User: What surface does this antibody Fv cover on its target, an anti-sigma regulatory factor (Ser/Thr protein kinase) from Actinoplanes?

Target: MKPPRSAPPPAHAVELRRWSLTSGDDLHAMRSELTGELSDRRLGDGELGERMTLAATELASNALRHGLPPVQVQLLRTPEDLIIAVSDGDVTGVPQSDGDGGLVAGGRGLLIVGAVADDLCWHADGTVKYVWASFLG

Starting Fv: VH: QVQLLESGAVLARPGTSVKISCKASGFTITDYAMHWVKQRPGQGLEWIGGNNLKYGTTMYDPKFQGRVTITADTSTSTVFMELSSLRSEDTAVYYCARQSLLDLDYWGQGTLVTVSS VL: DIQMTQSPSSLSASVGDRVTITCKASQDVEFYLSWYQQKPEKAPKSLIYYADLLEDGVPSRFSGSGSGTDYTLTISSLQPEDFATYYCLQDDSTPWTFGGGTKVEIK

Computed backbone of the complex, before any changes:
């Protein structure tokens, strides 16, 4: 498995919404609220919303399980696409998938995101690591 | 249209082996993990194992490890399950199923295997 | 192995009733839970995947919810064609394990 390519989130992206996560309960609330946010803003159809929800959940779950606080999820927008960006404090870890090709869940989260997103990237600055997925819409 | 067509019902004696086929159409079998599921008469569903040809991965429930072999022939788009050392509790319907990213989205019609002396 | 405890094992309900079926996993399955409907003498049919995403062609009266170890399938208004046996499946870890099933009978 290859890691996502390295690129910072677009500097011109506009933040539409942000969630700060500390637990699985926060993750569950974020899933529901993201669906509502997309619907309320008339962004994307049902299939796009499902792909984005799936990606956000996998990235956030990975950050909660394997990253360092603070864990944040952002819904971002550019003229070209929508972006789910998940950040955590583990600036030294390179995102990797180490699953068994879809038969065992542990480590297949990035494979899942790569299957539903149009692009998947990561970037670390001195204090924060982002893993982010873009969706053309 | 996606279709999984299983081989016909089998009557077998204890101690013998059976090999069930599952012919796929409407998709490329190397693109999806393929699974086998057992259902005894009047009972629930039980996962036997799965195979992902793209990654060369095969996994079995330990309860069947050593008696079950899952294989494929890409030239005929067919997946096989062989179960050896048959016993009476192996009497069941055996389904093949295709794994989508997150579920088993298409199923074969099931193959009844009856083990009797 | 992850045990999936599905309840109730059977229920009787009237057309129009709200039906709730639960699956409890012995450990967190990370939303890797799907729901299947099986009618007598037929193969199972996928209804819900990833805990709460509706499979194509499935009526909107079906919904899924839950997280961690606790997951729920809801039928908001039971129809005559909904009486069947329902199964959850976790695919978080091998061996993949089904719930024991819930038989829904029309009263």
């Amino acid at each position: 498995m290859k890691p996502p390519r390295s690129a910072p989130p677009p500097a011109h992206a506009v933040e539409l919404r942000r969630w700060s996560l500390t637990s699985g309960d926060d993750l569950h609330a974020m899933r529901s609220e993201l669906t509502g946010e997309l619907s309320d803003r008339r962004l994307g159809d049902g299939e796009l919303g499902e792909r984005m929800t799936l990606a956000a959940t996998e990235l956030a779950s990975n950050a909660l399980r394997h990253g360092l606080p603070p864990v944040q999820v952002q819904l971002l927008r550019t003229p070209e696409d929508l972006i789910i960006a998940v950040s955590d404090g583990d600036v030294t870890g390179v995102p990797q998938s180490d699953g068994d090709g879809g038969l065992v869940a542990g480590g297949r989260g990035l494979l899942i995101v790569g299957a539903v997103a149009d692009d998947l990237c990561w970037h670390a600055d001195g204090t924060v690591k982002y893993v982010w997925a873009s969706f053309l819409g | 249209q996606v279709q999984l067509l299983e081989s016909g019902a089998v009557l077998a004696r204890p101690g013998t082996s059976v090999k069930i086929s599952c012919k796929a159409s409407g998709f490329t079998i190397t693109d999806y993990a393929m699974h086998w599921v057992k259902q005894r008469p009047g009972q629930g569903l039980e996962w036997i194992g799965g195979n992902n040809l793209k990654y060369g991965t095969t996994m079995y429930d330990p309860k069947f490890q050593g008696r079950v072999t899952i294989t494929a022939d890409t030239s005929t788009s067919t997946v096989f399950m062989e179960l050896s050392s048959l016993r009476s509790e192996d009497t069941a319907v055996y389904y093949c199923a295709r794994q989508s990213l997150l579920d088993l989205d298409y199923w074969g019609q099931g193959t009844l295997v009856t083990v009797s002396s | 192995d992850i045990q999936m405890t599905q309840s109730p094992s059977s229920l009787s309900a009237s057309v129009g009733d709200r039906v709730t079926i639960t699956c409890k996993a012995s450990q967190d399955v990370e939303f890797y839970l799907s729901w299947y409907q099986q009618k007598p003498e037929k193969a199972p049919k996928s209804l819900i995947y990833y805990a709460d995403l509706l499979e194509d062609g499935v009526p909107s009266r079906f919904s899924g919810s839950g997280s961690g170890t606790d997951y729920t399938l809801t039928i908001s208004s039971l129809q005559p064609e909904d009486f069947a046996t329902y199964y959850c499946l976790q695919d978080d870890s091998t061996p993949w394990t089904f719930g024991g099933g819930t038989k829904v009978e029309i009263k």

Model: It covers a helical face and a neighboring glycine-rich loop. VL lies mostly against the helices, around target R31, L54, E58 and R65, while VH meets the loop at G101 to L103 and reaches helical I112 and A115. Numbering is sequential along each chain, not by an antibody scheme. None of these binders has been made or assayed, so every structure and effect on binding is a prediction.

User: What does VL F31Y do in CDR-L1?

Model: It outperforms the starting Fv in silico and becomes the working design. The phenylalanine rests against target L27, R31 and T57. Tyrosine keeps R31 and T57, loses L27 and hydrogen bonds to H28, while VH L102 picks up target I112. A ring with a hydroxyl probably suits this partly polar spot because it can both pack and bond.

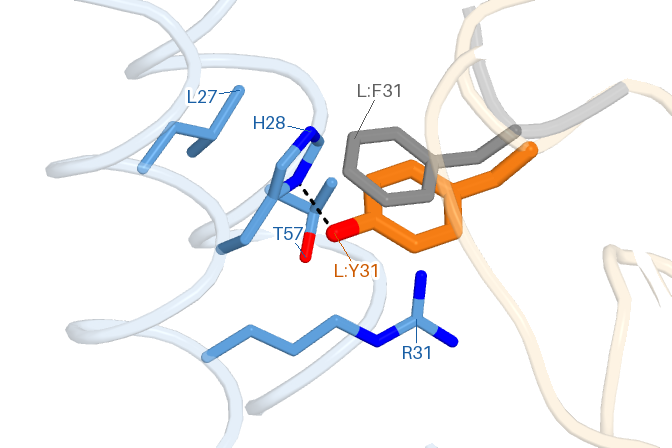
VL F31Y beside target L27, H28, R31 and T57, with the old side chain gray, the new one orange and target residues blue. Only one of the repeated predictions is pictured each time, with dashes for its possible hydrogen bonds; only those that persist from model to model count as bonds in the text.

User: What about VH L102M with VL Y50I?

Model: This mutant underperforms the working design badly in silico and is dropped. VH L102, in CDR-H3, touches target L54 and I112. VL Y50, in CDR-L2, lies across R31, L54, T57 and E58 and hydrogen bonds to E58. The mutant cannot be placed reliably, so its contacts are unknown. Isoleucine's short, branched side chain cannot make that bond, but the methionine may also contribute.

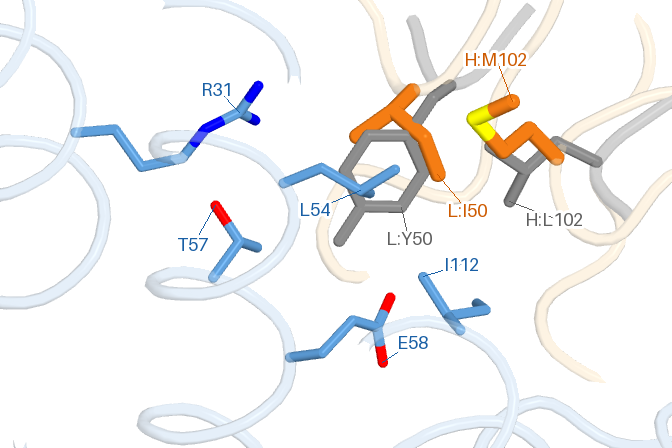
VL Y50I and VH L102M with target R31, L54, T57, E58 and I112.

User: And VL Y50I paired with VH Y55L?

Model: Again the mutant falls far short in silico, with no dependable pose. Besides the VL tyrosine, it removes the CDR-H2 ring that lies along target G99, D100 and G101, where glycines expose backbone to a flat side chain. Y50I is common to both mutants, which makes it a suspect, though it is never seen alone.

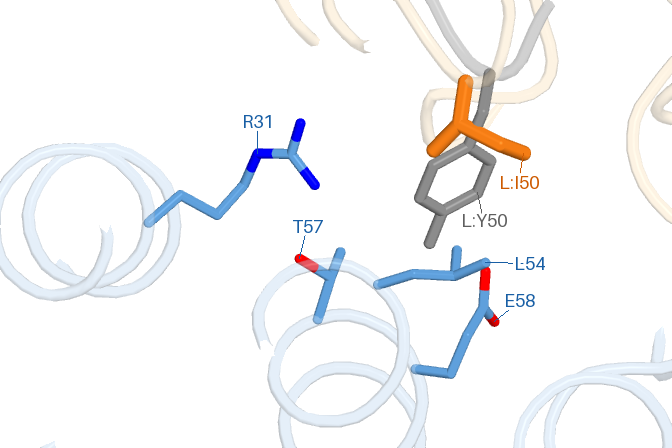
VL Y50I with target R31, L54, T57 and E58.

User: How does VH G50N with VL Y31E fare?

Model: It underperforms by a wide margin in silico. VH G50, in CDR-H2, only grazes target L103, and VL Y31 supplies the H28 bond and the packing against R31 and T57. No trustworthy complex emerges. Glutamate gives up the ring, and asparagine may crowd a space that fits glycine, but the effects cannot be separated.

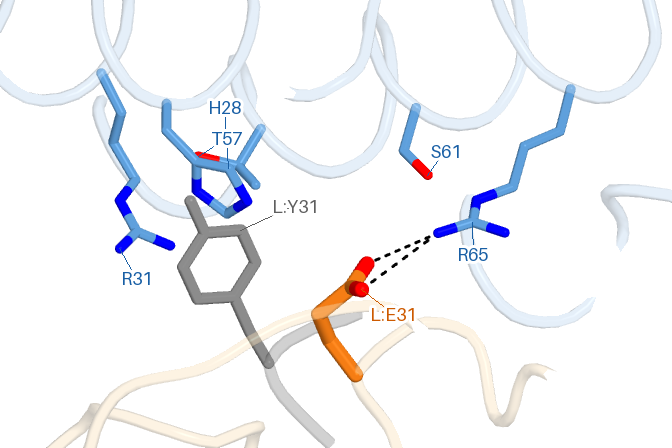
VL Y31E with target H28, R31, T57, S61 and R65.

User: What happens with VH N52Y alone?

Model: In silico, it underperforms severely. This CDR-H2 asparagine sits against target G101 and hydrogen bonds to its backbone, whereas the tyrosine mutant has no reliable placement. Here a single substitution is responsible, and the likely reason is that a large ring cannot stand in for a short polar group so close to the loop.

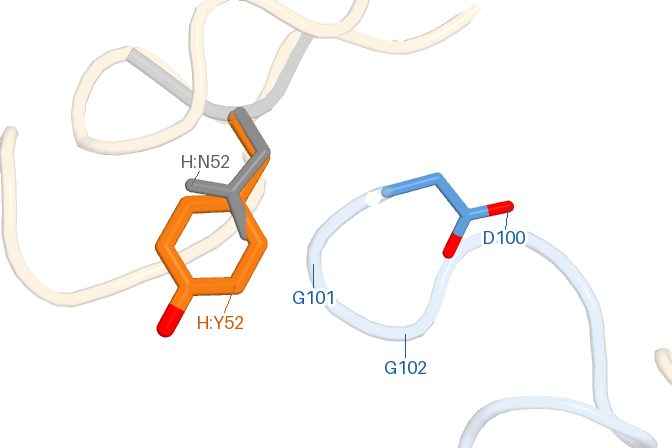
VH N52Y laid onto the earlier design's pose, with target D100, G101 and G102.

User: And VH G50L with VH Y55P?

Model: The pair heavily underperforms in silico, so the working design still carries only VL F31Y. Leucine adds bulk where glycine skims target L103, and proline removes the ring lying along G99 to G101 while constraining the CDR-H2 backbone. With the pose uncertain, either could be the cause.

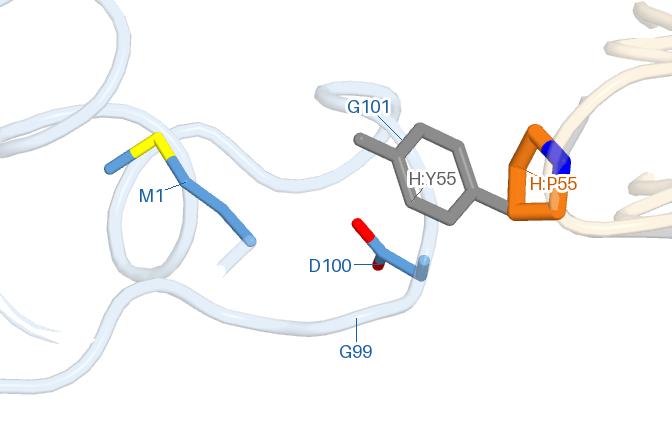
VH Y55P laid onto the earlier design's pose, with target M1, G99, D100 and G101.

User: What do VH N52D and VH T57N do together?

Model: They outperform the working design in silico, and both are carried forward. VH position 52 trades its backbone hydrogen bond at target G101 for one at L103. VH T57 contacts D100 and bonds to its backbone, whereas the new asparagine only brushes V104 and A105.

Nearby, VH Y55 gains target G102 and L111 and VH M59 gains V104, although VH L102 loses I112. The loop appears to settle differently against CDR-H2. Aspartate stays short and can accept a bond from backbone NH, which would fit, but neither substitution can claim the gain alone.

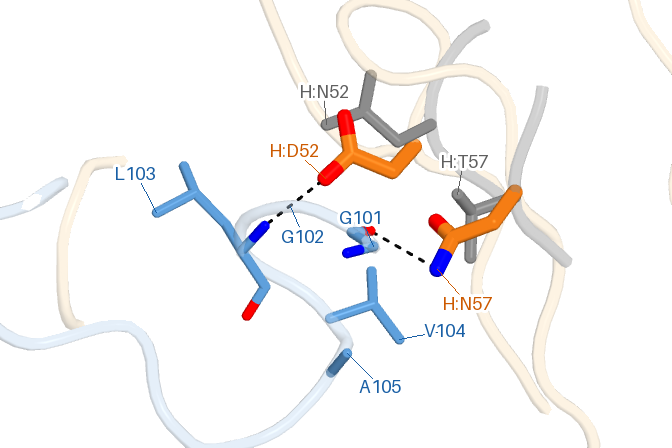
VH T57N and N52D with target G101, G102, L103, V104 and A105, the old binder laid onto the new pose.

User: What about VL Y50N with VL L53F?

Model: This mutant outperforms in silico and becomes the working design. Both positions are in CDR-L2. Asparagine gives up the tyrosine's broad packing and its bond to target E58, but keeps a backbone hydrogen bond to R31 and adds a side-chain bond to it. Phenylalanine retains the leucine's contacts with E50 and L54 and extends to R31 and T53.

The pair may divide the work, with polar bonding at VL 50 and aromatic packing at VL 53. Tyrosine at VL 50 is therefore replaceable, at least in this combination.

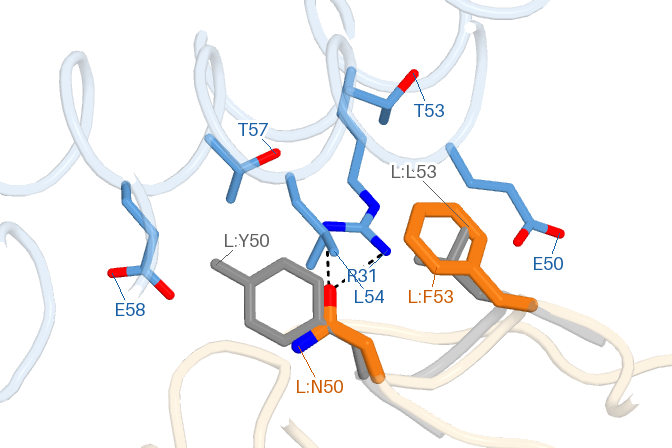
VL Y50N and L53F with target R31, E50, T53, L54, T57 and E58.

User: Does VH H35I change anything?

Model: It performs about level with the working design in silico and is not adopted. The CDR-H1 histidine contacts target V104, while isoleucine only skims L103. VH A33 and D52 gain packing against L103, and VH L101 gains a backbone bond to R108 but loses A115. VH N57, which in the current working design touches G101 and bonds to its backbone, loses both interactions. The gains and losses seem to cancel.

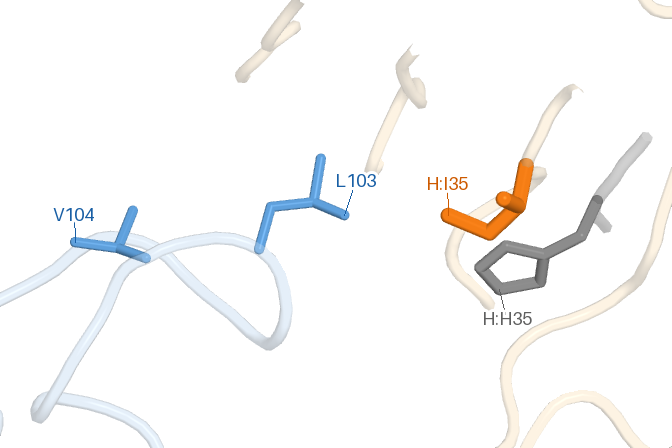
VH H35I with target L103 and V104.

User: How about VL T94K with VL W96Y in CDR-L3?

Model: The mutant underperforms in silico and is set aside. Threonine lightly touches target V104, and lysine is similarly marginal along L103 to A105. Tyrosine replaces the tryptophan's glancing contacts with L103, V104 and R108 by a hydrogen bond to the L103 backbone. VH Y55 gains G101, and VH H35 loses V104. These contacts do not clearly explain the decline, and a new hydrogen bond evidently guarantees no improvement.

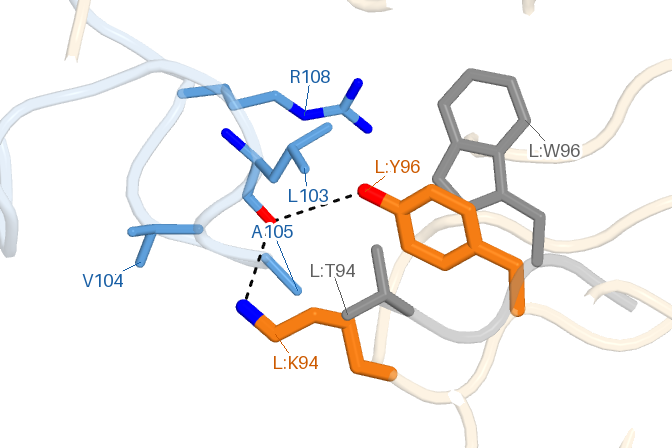
VL T94K and W96Y with target L103, V104, A105 and R108.

User: And VH D52M with VL D91Y?

Model: Together they underperform drastically in silico. VH D52 bonds to the target L103 backbone, and VL D91, in CDR-L3, holds R108 through a salt bridge and a backbone hydrogen bond. The mutant has no credible pose. Losing either carboxylate could matter, and methionine, like tyrosine earlier, is a poor chemical match for the short polar residues that work at VH 52.

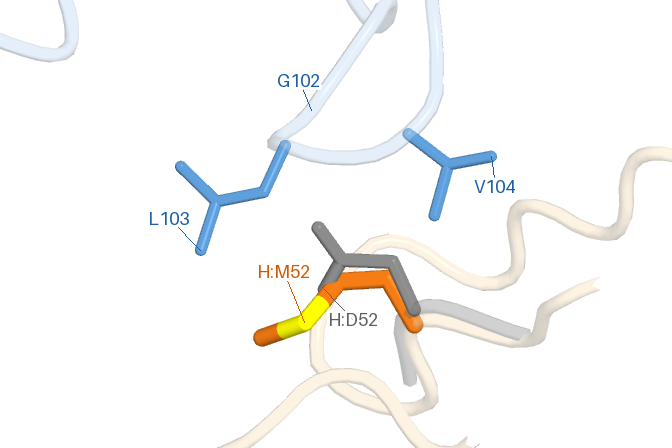
VH D52M laid onto the earlier design's pose, with target G102, L103 and V104.

User: What comes of VL N50D with VL D91K?

Model: The result is a steep underperformance in silico, again without a reliable complex. VL N50 bonds to target R31, and aspartate could in principle pair with that arginine. Lysine at VL 91, however, replaces the salt bridge partner of R108 with a like charge. Repulsion is a plausible cause, though N50D is not cleared.

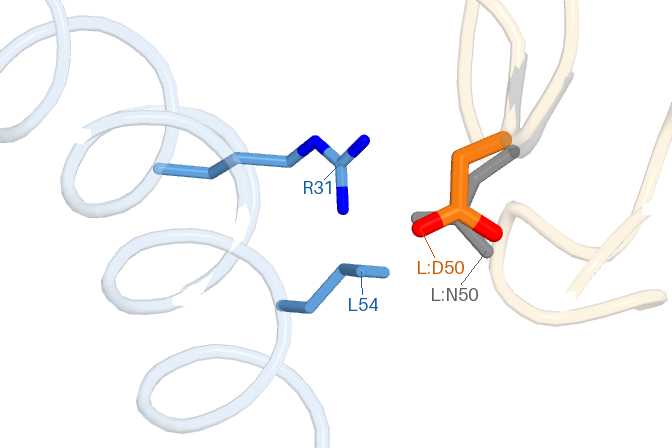
VL N50D laid onto the earlier design's pose, with target R31 and L54.

User: What does VH M59L do?

Model: It roughly matches the working design in silico, so methionine stays. Leucine preserves this CDR-H2 position's contact with target V104 and adds A105. Either hydrophobic side chain seems adequate against these small nonpolar residues.

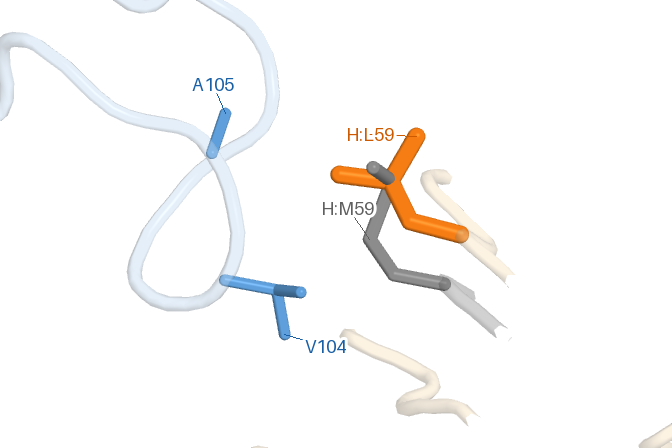
VH M59L with target V104 and A105.

User: And VH N57M with VL F53W?

Model: This combination underperforms sharply in silico and is not kept. Methionine touches target G99 in place of the asparagine's contact and backbone bond with G101. Tryptophan keeps E50, T53 and L54 but loses R31, despite its larger ring.

The loop contacts also shift. VH D52 bonds to target G102 instead of L103, VH Y55 moves from G102 to G101, VH M59 gains L103 and VH H35 loses V104. The damage could come from the loop, the helices or both.

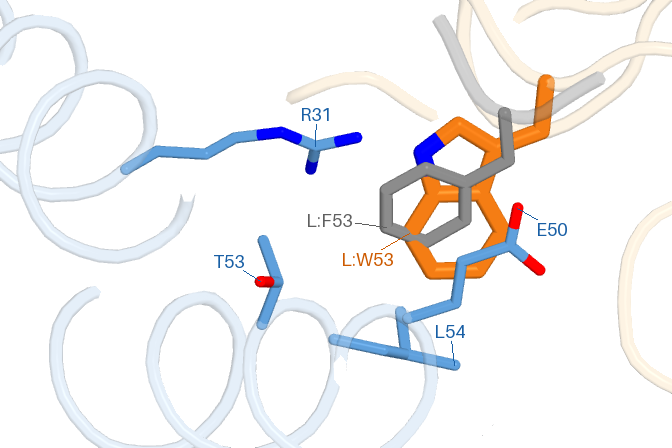
VL F53W with target R31, E50, T53 and L54.

User: Which design is best overall?

Model: The one carrying VH N52D and T57N with VL F31Y, Y50N and L53F. It far outperforms the starting Fv in silico, and its interface is predicted with confidence.

Final Fv: VH: QVQLLESGAVLARPGTSVKISCKASGFTITDYAMHWVKQRPGQGLEWIGGNDLKYGNTMYDPKFQGRVTITADTSTSTVFMELSSLRSEDTAVYYCARQSLLDLDYWGQGTLVTVSS VL: DIQMTQSPSSLSASVGDRVTITCKASQDVEYYLSWYQQKPEKAPKSLIYNADFLEDGVPSRFSGSGSGTDYTLTISSLQPEDFATYYCLQDDSTPWTFGGGTKVEIK

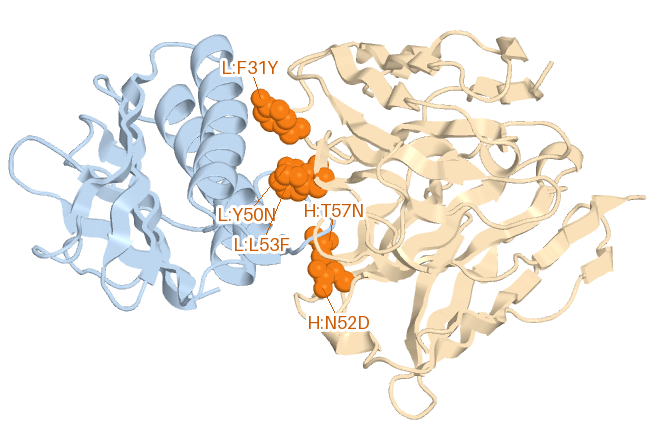
The final complex, with the target pale blue, the binder pale orange and side chains that differ from the start as orange spheres.

User: So what does this target want from a binder?

Model: On the helices, the predictions favor aromatic packing combined with polar bonds. That means tyrosine at VL 31 for target H28, and asparagine at VL 50 with phenylalanine at VL 53 around R31 and L54. The best model also retains acidic VL E30, D52 and D91 opposite R65, R31 and R108, VL Y32 bonded to E58, and VH L101 and L102 against I112, A115 and L54, though none of these is varied alone.

At the loop, they favor short polar residues at VH 52 and 57 that bond to the target backbone, a tyrosine alongside at VH 55, and methionine or leucine at VH 59 against V104.

The clearest thing to avoid is a bulky ring at VH 52. Less certainly, because they appear only in pairs, the predictions disfavor enlarging VH G50, replacing VH Y55 or VL D91, and placing isoleucine at VL 50, glutamate at VL 31, methionine at VH 57 or tryptophan at VL 53.